The target is the Fe2OG dioxygenase domain of a putative prolyl 4-hydroxylase from Acanthamoeba polyphaga mimivirus.

Target sequence: NAEDLQVVRYLPNQYYNEHHDSCCDSSKQCSEFIERGGQRILTVLIYLNNEFSDGHTYFPNLNQKFKPKTGDALVFYPLANNSNKCHPYSLHAGMPVTSGEKWIANLWFRE

Starting nanobody, numbered sequentially along the chain: DVQLVESGGGLVQPGGSLRLSCAASGRIFSNDSMGWFRQAPGKEREFIGAINIGGGLTYYAVSEKGRFTISRDNSKNTLYLQMNSLRPEDTAVYYCAASRGWDGRNSPDDMDYWGQGTLVTVSS

Predicted starting complex, target first:
Amino acid sequence: NAEDLQVVRYLPNQYYNEHHDSCCDSSKQCSEFIERGGQRILTVLIYLNNEFSDGHTYFPNLNQKFKPKTGDALVFYPLANNSNKCHPYSLHAGMPVTSGEKWIANLWFRE
Amino acid sequence: DVQLVESGGGLVQPGGSLRLSCAASGRIFSNDSMGWFRQAPGKEREFIGAINIGGGLTYYAVSEKGRFTISRDNSKNTLYLQMNSLRPEDTAVYYCAASRGWDGRNSPDDMDYWGQGTLVTVSS
């Protein structure tokens, strides 16, 4: 199912560019994503292990980065109160892993 | 414009392993993703997993974690799907796909480019 848990693996030097979890542009791809199941309104990002170095989740508009502990989750709202805009503070990136393997899971709730 | 060509499909016994390849040509950007889908007879295409080109991270449907591994050879612009412990229910046409931008894409409707598919049959 589209909201099933998505498991992500980072190997050394892998990263994830800055992004929003919600789809907030006028592209056909964004429209189809919303039509399929609505916007993502809550993100739960679960850290599945601790056997890695670095690999922080970085929120550039807050200038904050968070180090995972196994079983910890980051919980945040991808949309601003106006519902048609991505929340500026929800912009985030997966910083590069420098050693080991980082495993996380994304759990998204849609409208 | 991107062209994707899968190879490596064939007949394999249950419990066996198979590695599929997807050769990509054309312009591929760091924010693009490439991934694998499969379609069993009478079923809809289902997501297996993908890799973000720039950052190299891999993500998977939960149901496929542990048996299937995605990797990429940047120098050859080739995506791989390593399939282990194959079962008859893994019999399907396997498709390589690619998308421009936006993260976390896991639906056939999210993909911009498709290969022609390669048949994998798991049977004794």
């Amino acid at each position: 199912n589209a909201e099933d848990l998505q498991v992500v693996r980072y190997l050394p030097n892998q990263y994830y560019n800055e992004h929003h979890d919600s789809c907030c542009d006028s592209s056909k791809q964004c429209s189809e994503f919303i039509e399929r199941g609505g916007q993502r309104i809550l993100t739960v990002l679960i850290y599945l292990n601790n056997e890695f170095s670095d690999g922080h989740t970085y929120f550039p508009n807050l200038n904050q980065k968070f180090k995972p502990k196994t079983g910890d989750a980051l919980v945040f709202y991808p949309l601003a109160n106006n519902s048609n805009k991505c929340h500026p503070y929800s912009l985030h990136a997966g910083m590069p892993v420098t050693s080991g393997e980082k495993w996380i899971a994304n759990l998204w709730f849609r409208e | 414009d991107v062209q994707l060509v899968e190879s490596g499909g064939g007949l394999v016994q249950p419990g066996g392993s198979l590695r599929l390849s997807c050769a990509a040509s054309g312009r591929i950007f760091s924010n693009d993703s490439m991934g694998w889908f499969r379609q069993a007879p009478g079923k809809e295409r289902e997501f297996i997993g993908a890799i973000n080109i720039g950052g190299g991270l891999t993500y998977y449907a939960v149901s496929e974690k542990g048996r299937f591994t995605i990797s990429r050879d940047n120098s050859k612009n080739t995506l791989y799907l390593q399939m282990n412990s194959l079962r008859p229910e893994d019999t399907a046409v396997y498709y390589c796909a690619a998308s421009r931008g936006w993260d976390g894409r896991n639906s056939p409707d999210d993909m911009d480019y498709w290969g022609q598919g390669t048949l994998v049959t798991v049977s004794s």

All structures and binding outcomes here come from computed predictions, not from measurements.

The first design changes asparagine 52 to tyrosine in the binder's CDR2, and is predicted to be a far better binder than the start. Asn52 rests against target Tyr16, and tyrosine keeps that contact while adding a hydrogen bond to target Asn17. Elsewhere, binder Val62 gains contact with target Val7, binder Arg105 comes near the like charge of target Arg36, and binder Asp112 loses its hydrogen bond to target Gln29. The gain plausibly comes from a ring that both packs and positions a hydroxyl. This design becomes the running best.

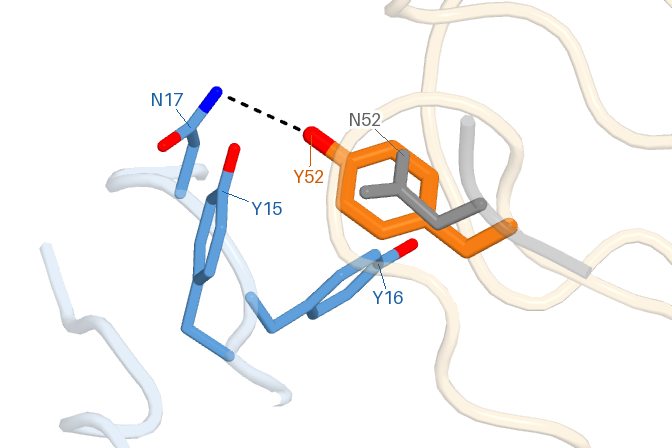
Asparagine 52 to tyrosine, with the old side chain gray, the new one orange, and target Tyr15, Tyr16 and Asn17 blue. These views use one predicted model apiece and draw its polar contacts as dashes; the description keeps to bonds found in a majority of the models.

If you change tyrosine 52 to arginine, predicted binding falls sharply. Arginine still lies against target Tyr16 and bonds to Asn17, but the backbone of binder Gly54 loses its hydrogen bond to target Tyr15. A flexible, charged chain apparently cannot replace the ring, even with the same partners.

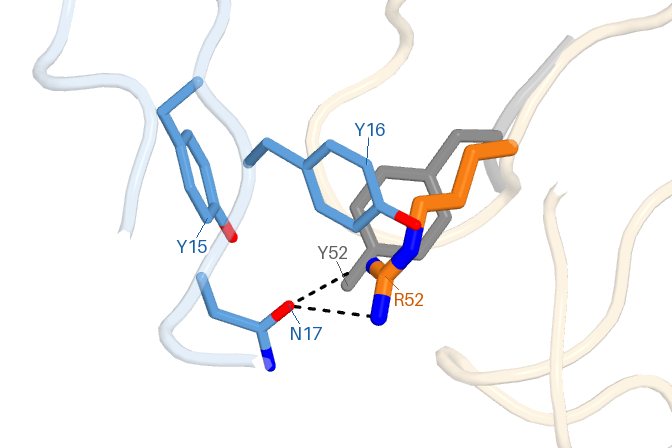
Tyrosine 52 to arginine, beside target Tyr15, Tyr16 and Asn17.

Taken alone, changing tyrosine 52 to aspartate is expected to leave binding far weaker than in the running best. The binder has no reliably modelled placement, so new contacts cannot be read. Aspartate probably offers target Tyr16 too little surface.

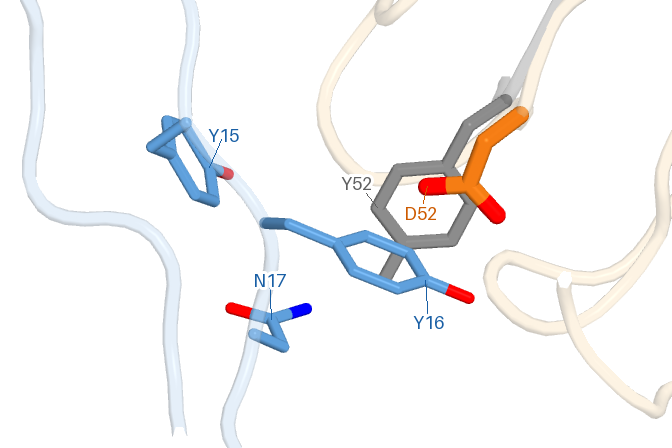
Tyrosine 52 to aspartate, beside target Tyr15, Tyr16 and Asn17.

Asparagine 106 to tyrosine, in the binder's CDR3, is a probable wash. The asparagine only grazes target Glu3, Gln6 and Trp108, whereas tyrosine hydrogen bonds to target Glu3 and the backbone of Asp4. These bonds may merely replace ones made with water. The binder keeps Asn106.

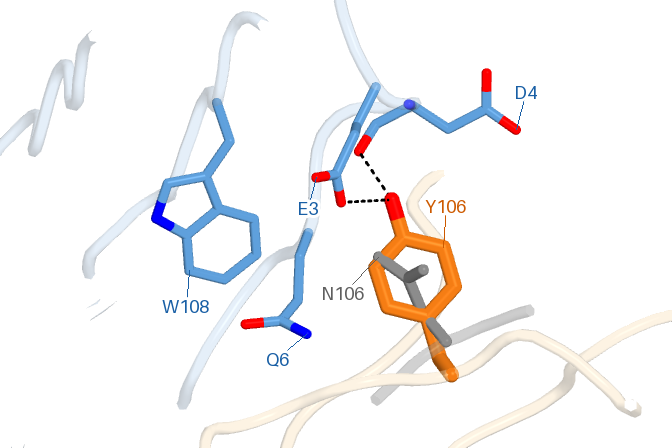
Asparagine 106 to tyrosine, with target Glu3, Asp4, Gln6 and Trp108.

Modelled with the target, the design changing tyrosine 52 to phenylalanine is seemingly a much weaker binder. The ring still meets target Tyr16, but the hydrogen bond to Asn17 disappears. Since only the hydroxyl is removed, that group appears to supply much of tyrosine's advantage.

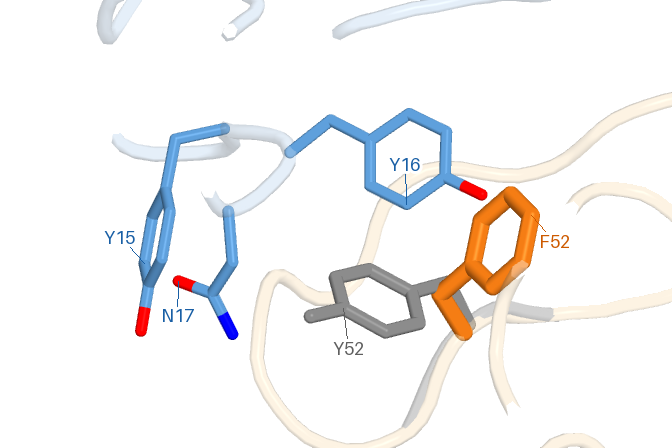
Tyrosine 52 to phenylalanine, beside target Tyr15, Tyr16 and Asn17.

Changing threonine 58 to arginine in CDR2 is predicted to give a far poorer binder than the running best. Thr58 pairs backbone to backbone with target Arg9, while the new design yields no trustworthy arrangement. Repulsion between the arginines is a possible cause.

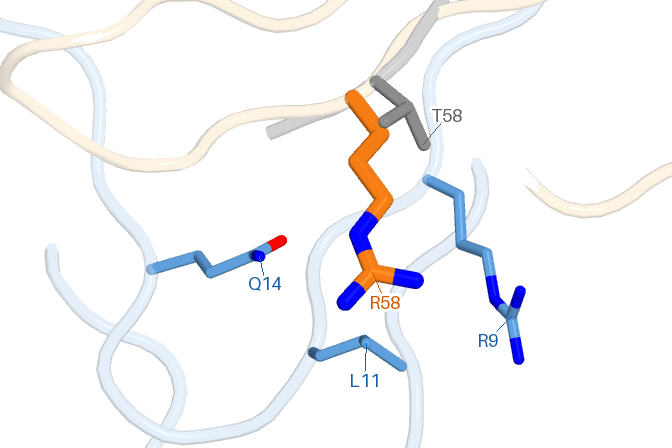
Threonine 58 to arginine, with target Arg9, Leu11 and Gln14.

If you change leucine 57 to arginine in CDR2, predicted binding stays about level. Either side chain lies against target Val8, Tyr10 and Tyr16, which suggests that arginine's hydrocarbon stem can cover this patch as leucine does. The running best retains Leu57.

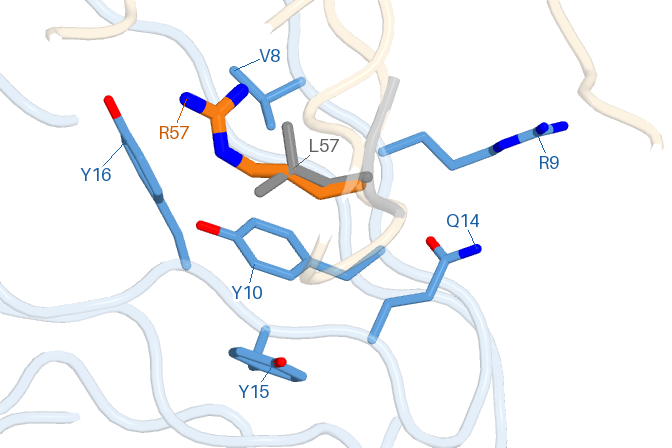
Leucine 57 to arginine, with target Val8, Arg9, Tyr10, Gln14, Tyr15 and Tyr16.

The design changing only glycine 56 to tyrosine, also in CDR2, is predicted to bind less tightly than the running best. The glycine backbone hydrogen bonds to target Gln14. With tyrosine the binder docks differently, setting the ring against target Phe76, Tyr77, His87, Tyr89 and Ser90, with hydrogen bonds to the backbones of Tyr77 and Ser90. The original fit may not accommodate so large a residue.

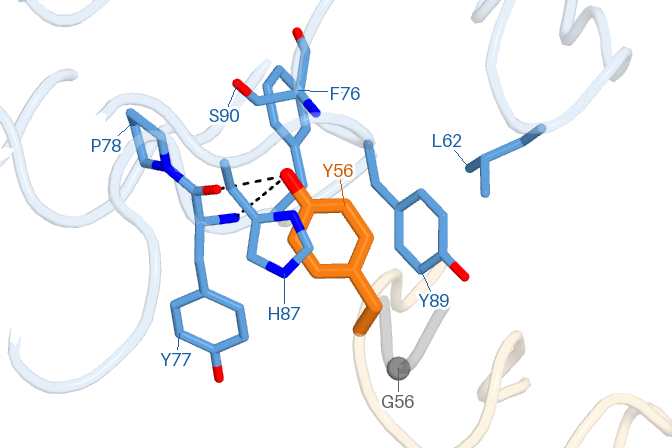
Glycine 56 to tyrosine, with the old binder overlaid on the new pose, near target Phe76, Tyr77, His87, Tyr89 and Ser90.

Tyrosine 52 to alanine is a probable impairment, and a large one. No convincing complex emerges, presumably because a methyl group can neither cover target Tyr16 as the ring does nor bond to Asn17.

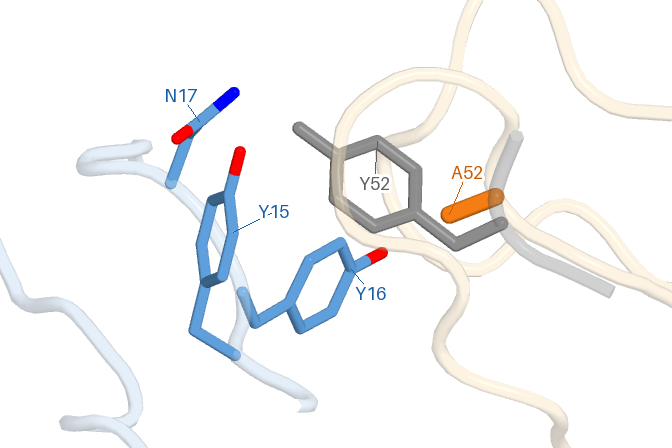
Tyrosine 52 to alanine, beside target Tyr15, Tyr16 and Asn17.

In the model, changing tyrosine 52 to glutamine seemingly makes a far weaker binder. Its position on the target is uncertain. An amide could in principle bond to target Asn17, but it lacks the broad, rigid face that tyrosine presents to Tyr16.

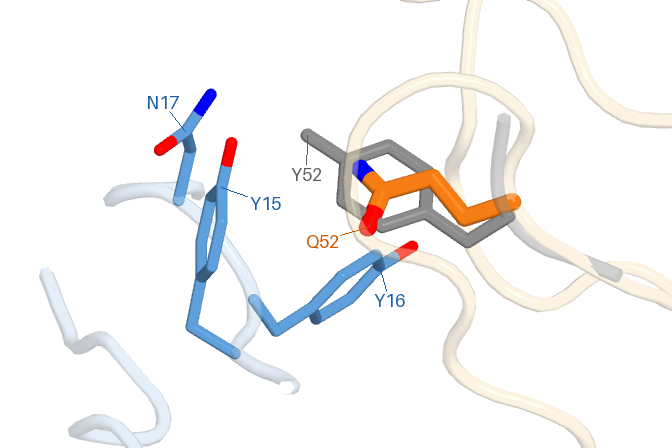
Tyrosine 52 to glutamine, overlaid on the earlier design's pose, beside target Tyr15, Tyr16 and Asn17.

Changing tyrosine 52 to isoleucine is expected to make a much poorer binder than the running best. The prediction settles on no dependable complex. Isoleucine cannot bond to target Asn17 through its side chain, and its branched shape may fit Tyr16 poorly.

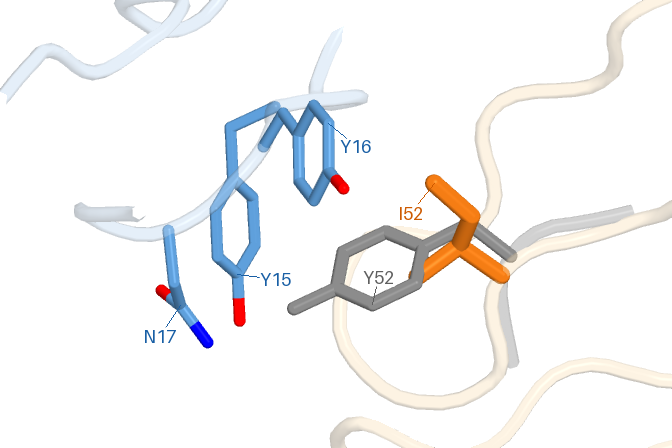
Tyrosine 52 to isoleucine, beside target Tyr15, Tyr16 and Asn17.

If you change tyrosine 52 to leucine, computed binding drops steeply. Leucine preserves contact with target Tyr16 but loses the bond to Asn17, and new hydrogen bonds from binder Thr58 and Ile70 to target Arg9 do not compensate. As with phenylalanine, packing alone seems insufficient.

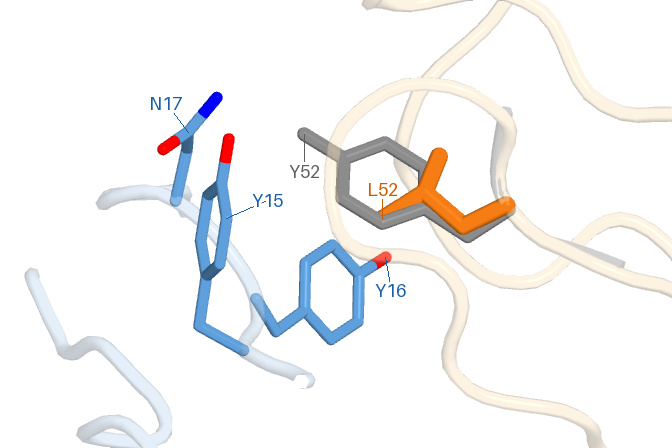
Tyrosine 52 to leucine, beside target Tyr15, Tyr16 and Asn17.

Taken alone, changing glycine 104 to leucine in CDR3 is predicted to give tighter binding than the running best. The backbone hydrogen bond to target Gln6 persists, and the new side chain nestles against target Tyr16 and Trp108, probably burying aromatic surface that glycine leaves uncovered. Binder Thr58 also gains a hydrogen bond to target Arg9, and binder Tyr60 and Lys65 settle against target Val7. Leu104 joins Tyr52 in the running best.

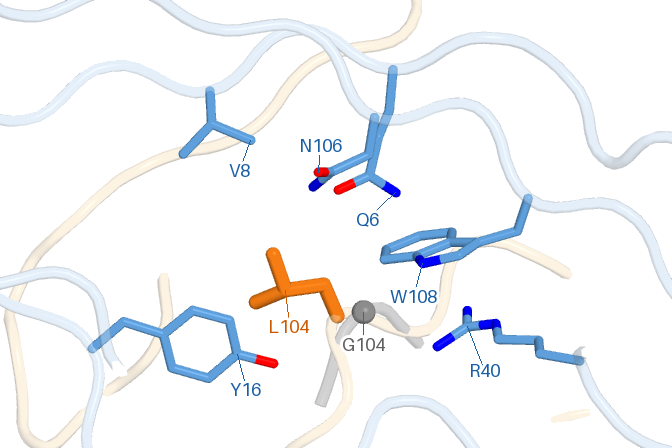
Glycine 104 to leucine, with target Gln6, Val8, Tyr16, Arg40, Asn106 and Trp108.

Tyrosine 52 to isoleucine, now alongside Leu104, is a probable impairment. Ile52 makes no lasting target contact, giving up Tyr16 and Asn17, although binder Leu104 gains packing against target Gln6. The penalty is milder than before, so Leu104 may cushion the loss.

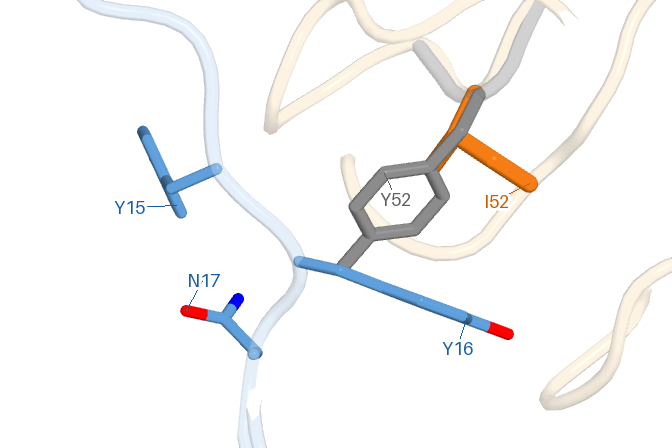
Tyrosine 52 to isoleucine in the Leu104 design, beside target Tyr15, Tyr16 and Asn17.

Modelled in the complex, the design changing threonine 58 to lysine is seemingly a far weaker binder. Backbone pairing with target Arg9 survives, but threonine's additional hydrogen bond gives way to a positive charge close to that arginine. Binder Tyr60 and Lys65 lose their packing against target Val7, and a new salt bridge from binder Asp110 to target Arg110 does not rescue the design. Charge repulsion would fit both the lysine and arginine results.

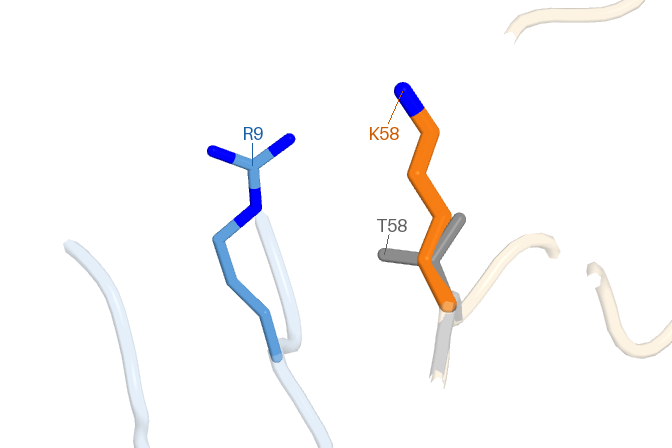
Threonine 58 to lysine, beside target Arg9.

Changing glycine 55 to histidine in CDR2 is predicted to yield a far poorer binder than the running best. Glycine pairs with the backbone of target Tyr15, whereas histidine presses against target Tyr15, Tyr16 and Asn17 and bonds to Asn17. Binder Tyr52 loses its own bond to that asparagine, binder Gly54 its bond to target Tyr15, and binder Tyr60 its packing against target Val7. Despite added packing by binder Trp102 and Leu104, the histidine seems to disrupt more than it contributes.

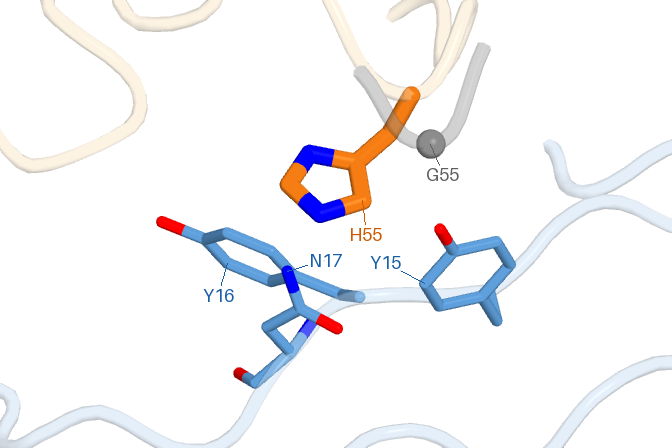
Glycine 55 to histidine, beside target Tyr15, Tyr16 and Asn17.

If you change aspartate 109 to glutamate in CDR3, expected binding stays put. Both residues lean on target Arg36 and bond to it through their backbone, so side chain length may matter little. Binder Leu104 loses contact with target Trp108 at no evident cost. The running best keeps Asp109.

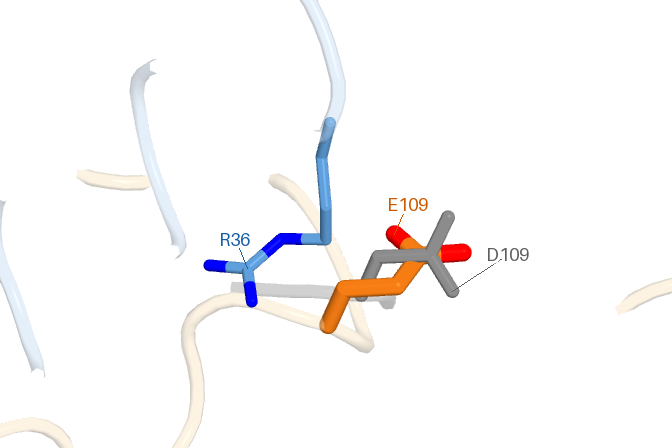
Aspartate 109 to glutamate, beside target Arg36.

By itself, changing tryptophan 102 to proline in CDR3 is expected to tighten binding over the running best. Both residues touch target His19 and make a backbone hydrogen bond to target Tyr16, so local contacts do not explain the gain. Binder Tyr52 adds a bond to the backbone of target Asn17, and binder Asp110 forms a salt bridge with target Arg110. Binder Thr58 loses its additional bond to target Arg9, and binder Tyr60 and Lys65 their packing against target Val7. Proline may stiffen the loop in a useful shape, and it is carried forward.

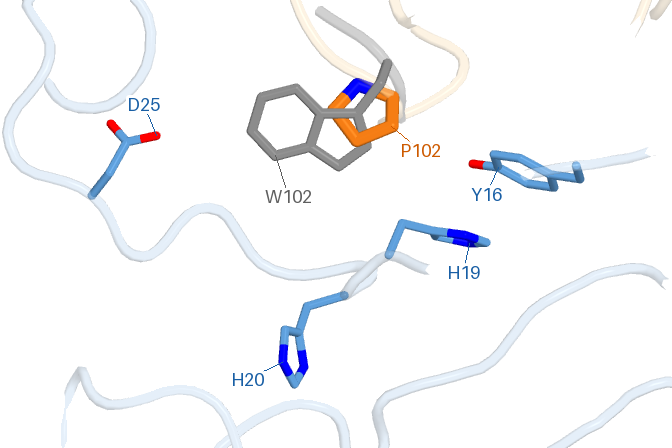
Tryptophan 102 to proline, with target Tyr16, His19, His20 and Asp25.

The best design overall combines Tyr52, Pro102 and Leu104. Its interface is modelled with confidence, and it is predicted to bind far better than the start.

Final sequence: DVQLVESGGGLVQPGGSLRLSCAASGRIFSNDSMGWFRQAPGKEREFIGAIYIGGGLTYYAVSEKGRFTISRDNSKNTLYLQMNSLRPEDTAVYYCAASRGPDLRNSPDDMDYWGQGTLVTVSS

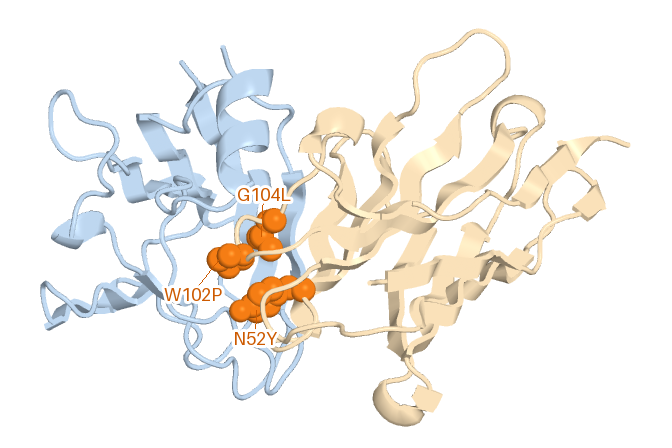
The whole final complex, with the target pale blue, the binder pale orange and side chains that differ from the start as orange spheres.

The predictions favor a binder that surrounds target Tyr16 from both CDR2 and CDR3. Binder position 52 calls for tyrosine, with its ring on target Tyr16 and its hydroxyl toward Asn17, and no alternative tried matches it. Position 104 benefits from a hydrophobic leucine against target Tyr16 and Trp108, and position 102 does better with proline than tryptophan. Position 57 accepts leucine or arginine over target Val8, Tyr10 and Tyr16, while the changes tried at binder positions 106 and 109 make little predicted difference.

The models also favor preserving the backbone hydrogen bonds from binder Gly54, Gly55 and Gly56 to target Gln14 and Tyr15, and from binder Thr58 and Tyr60 to target Arg9 and Val7. They argue against bulky side chains at binder positions 55 and 56, and against a positive charge at position 58, next to target Arg9.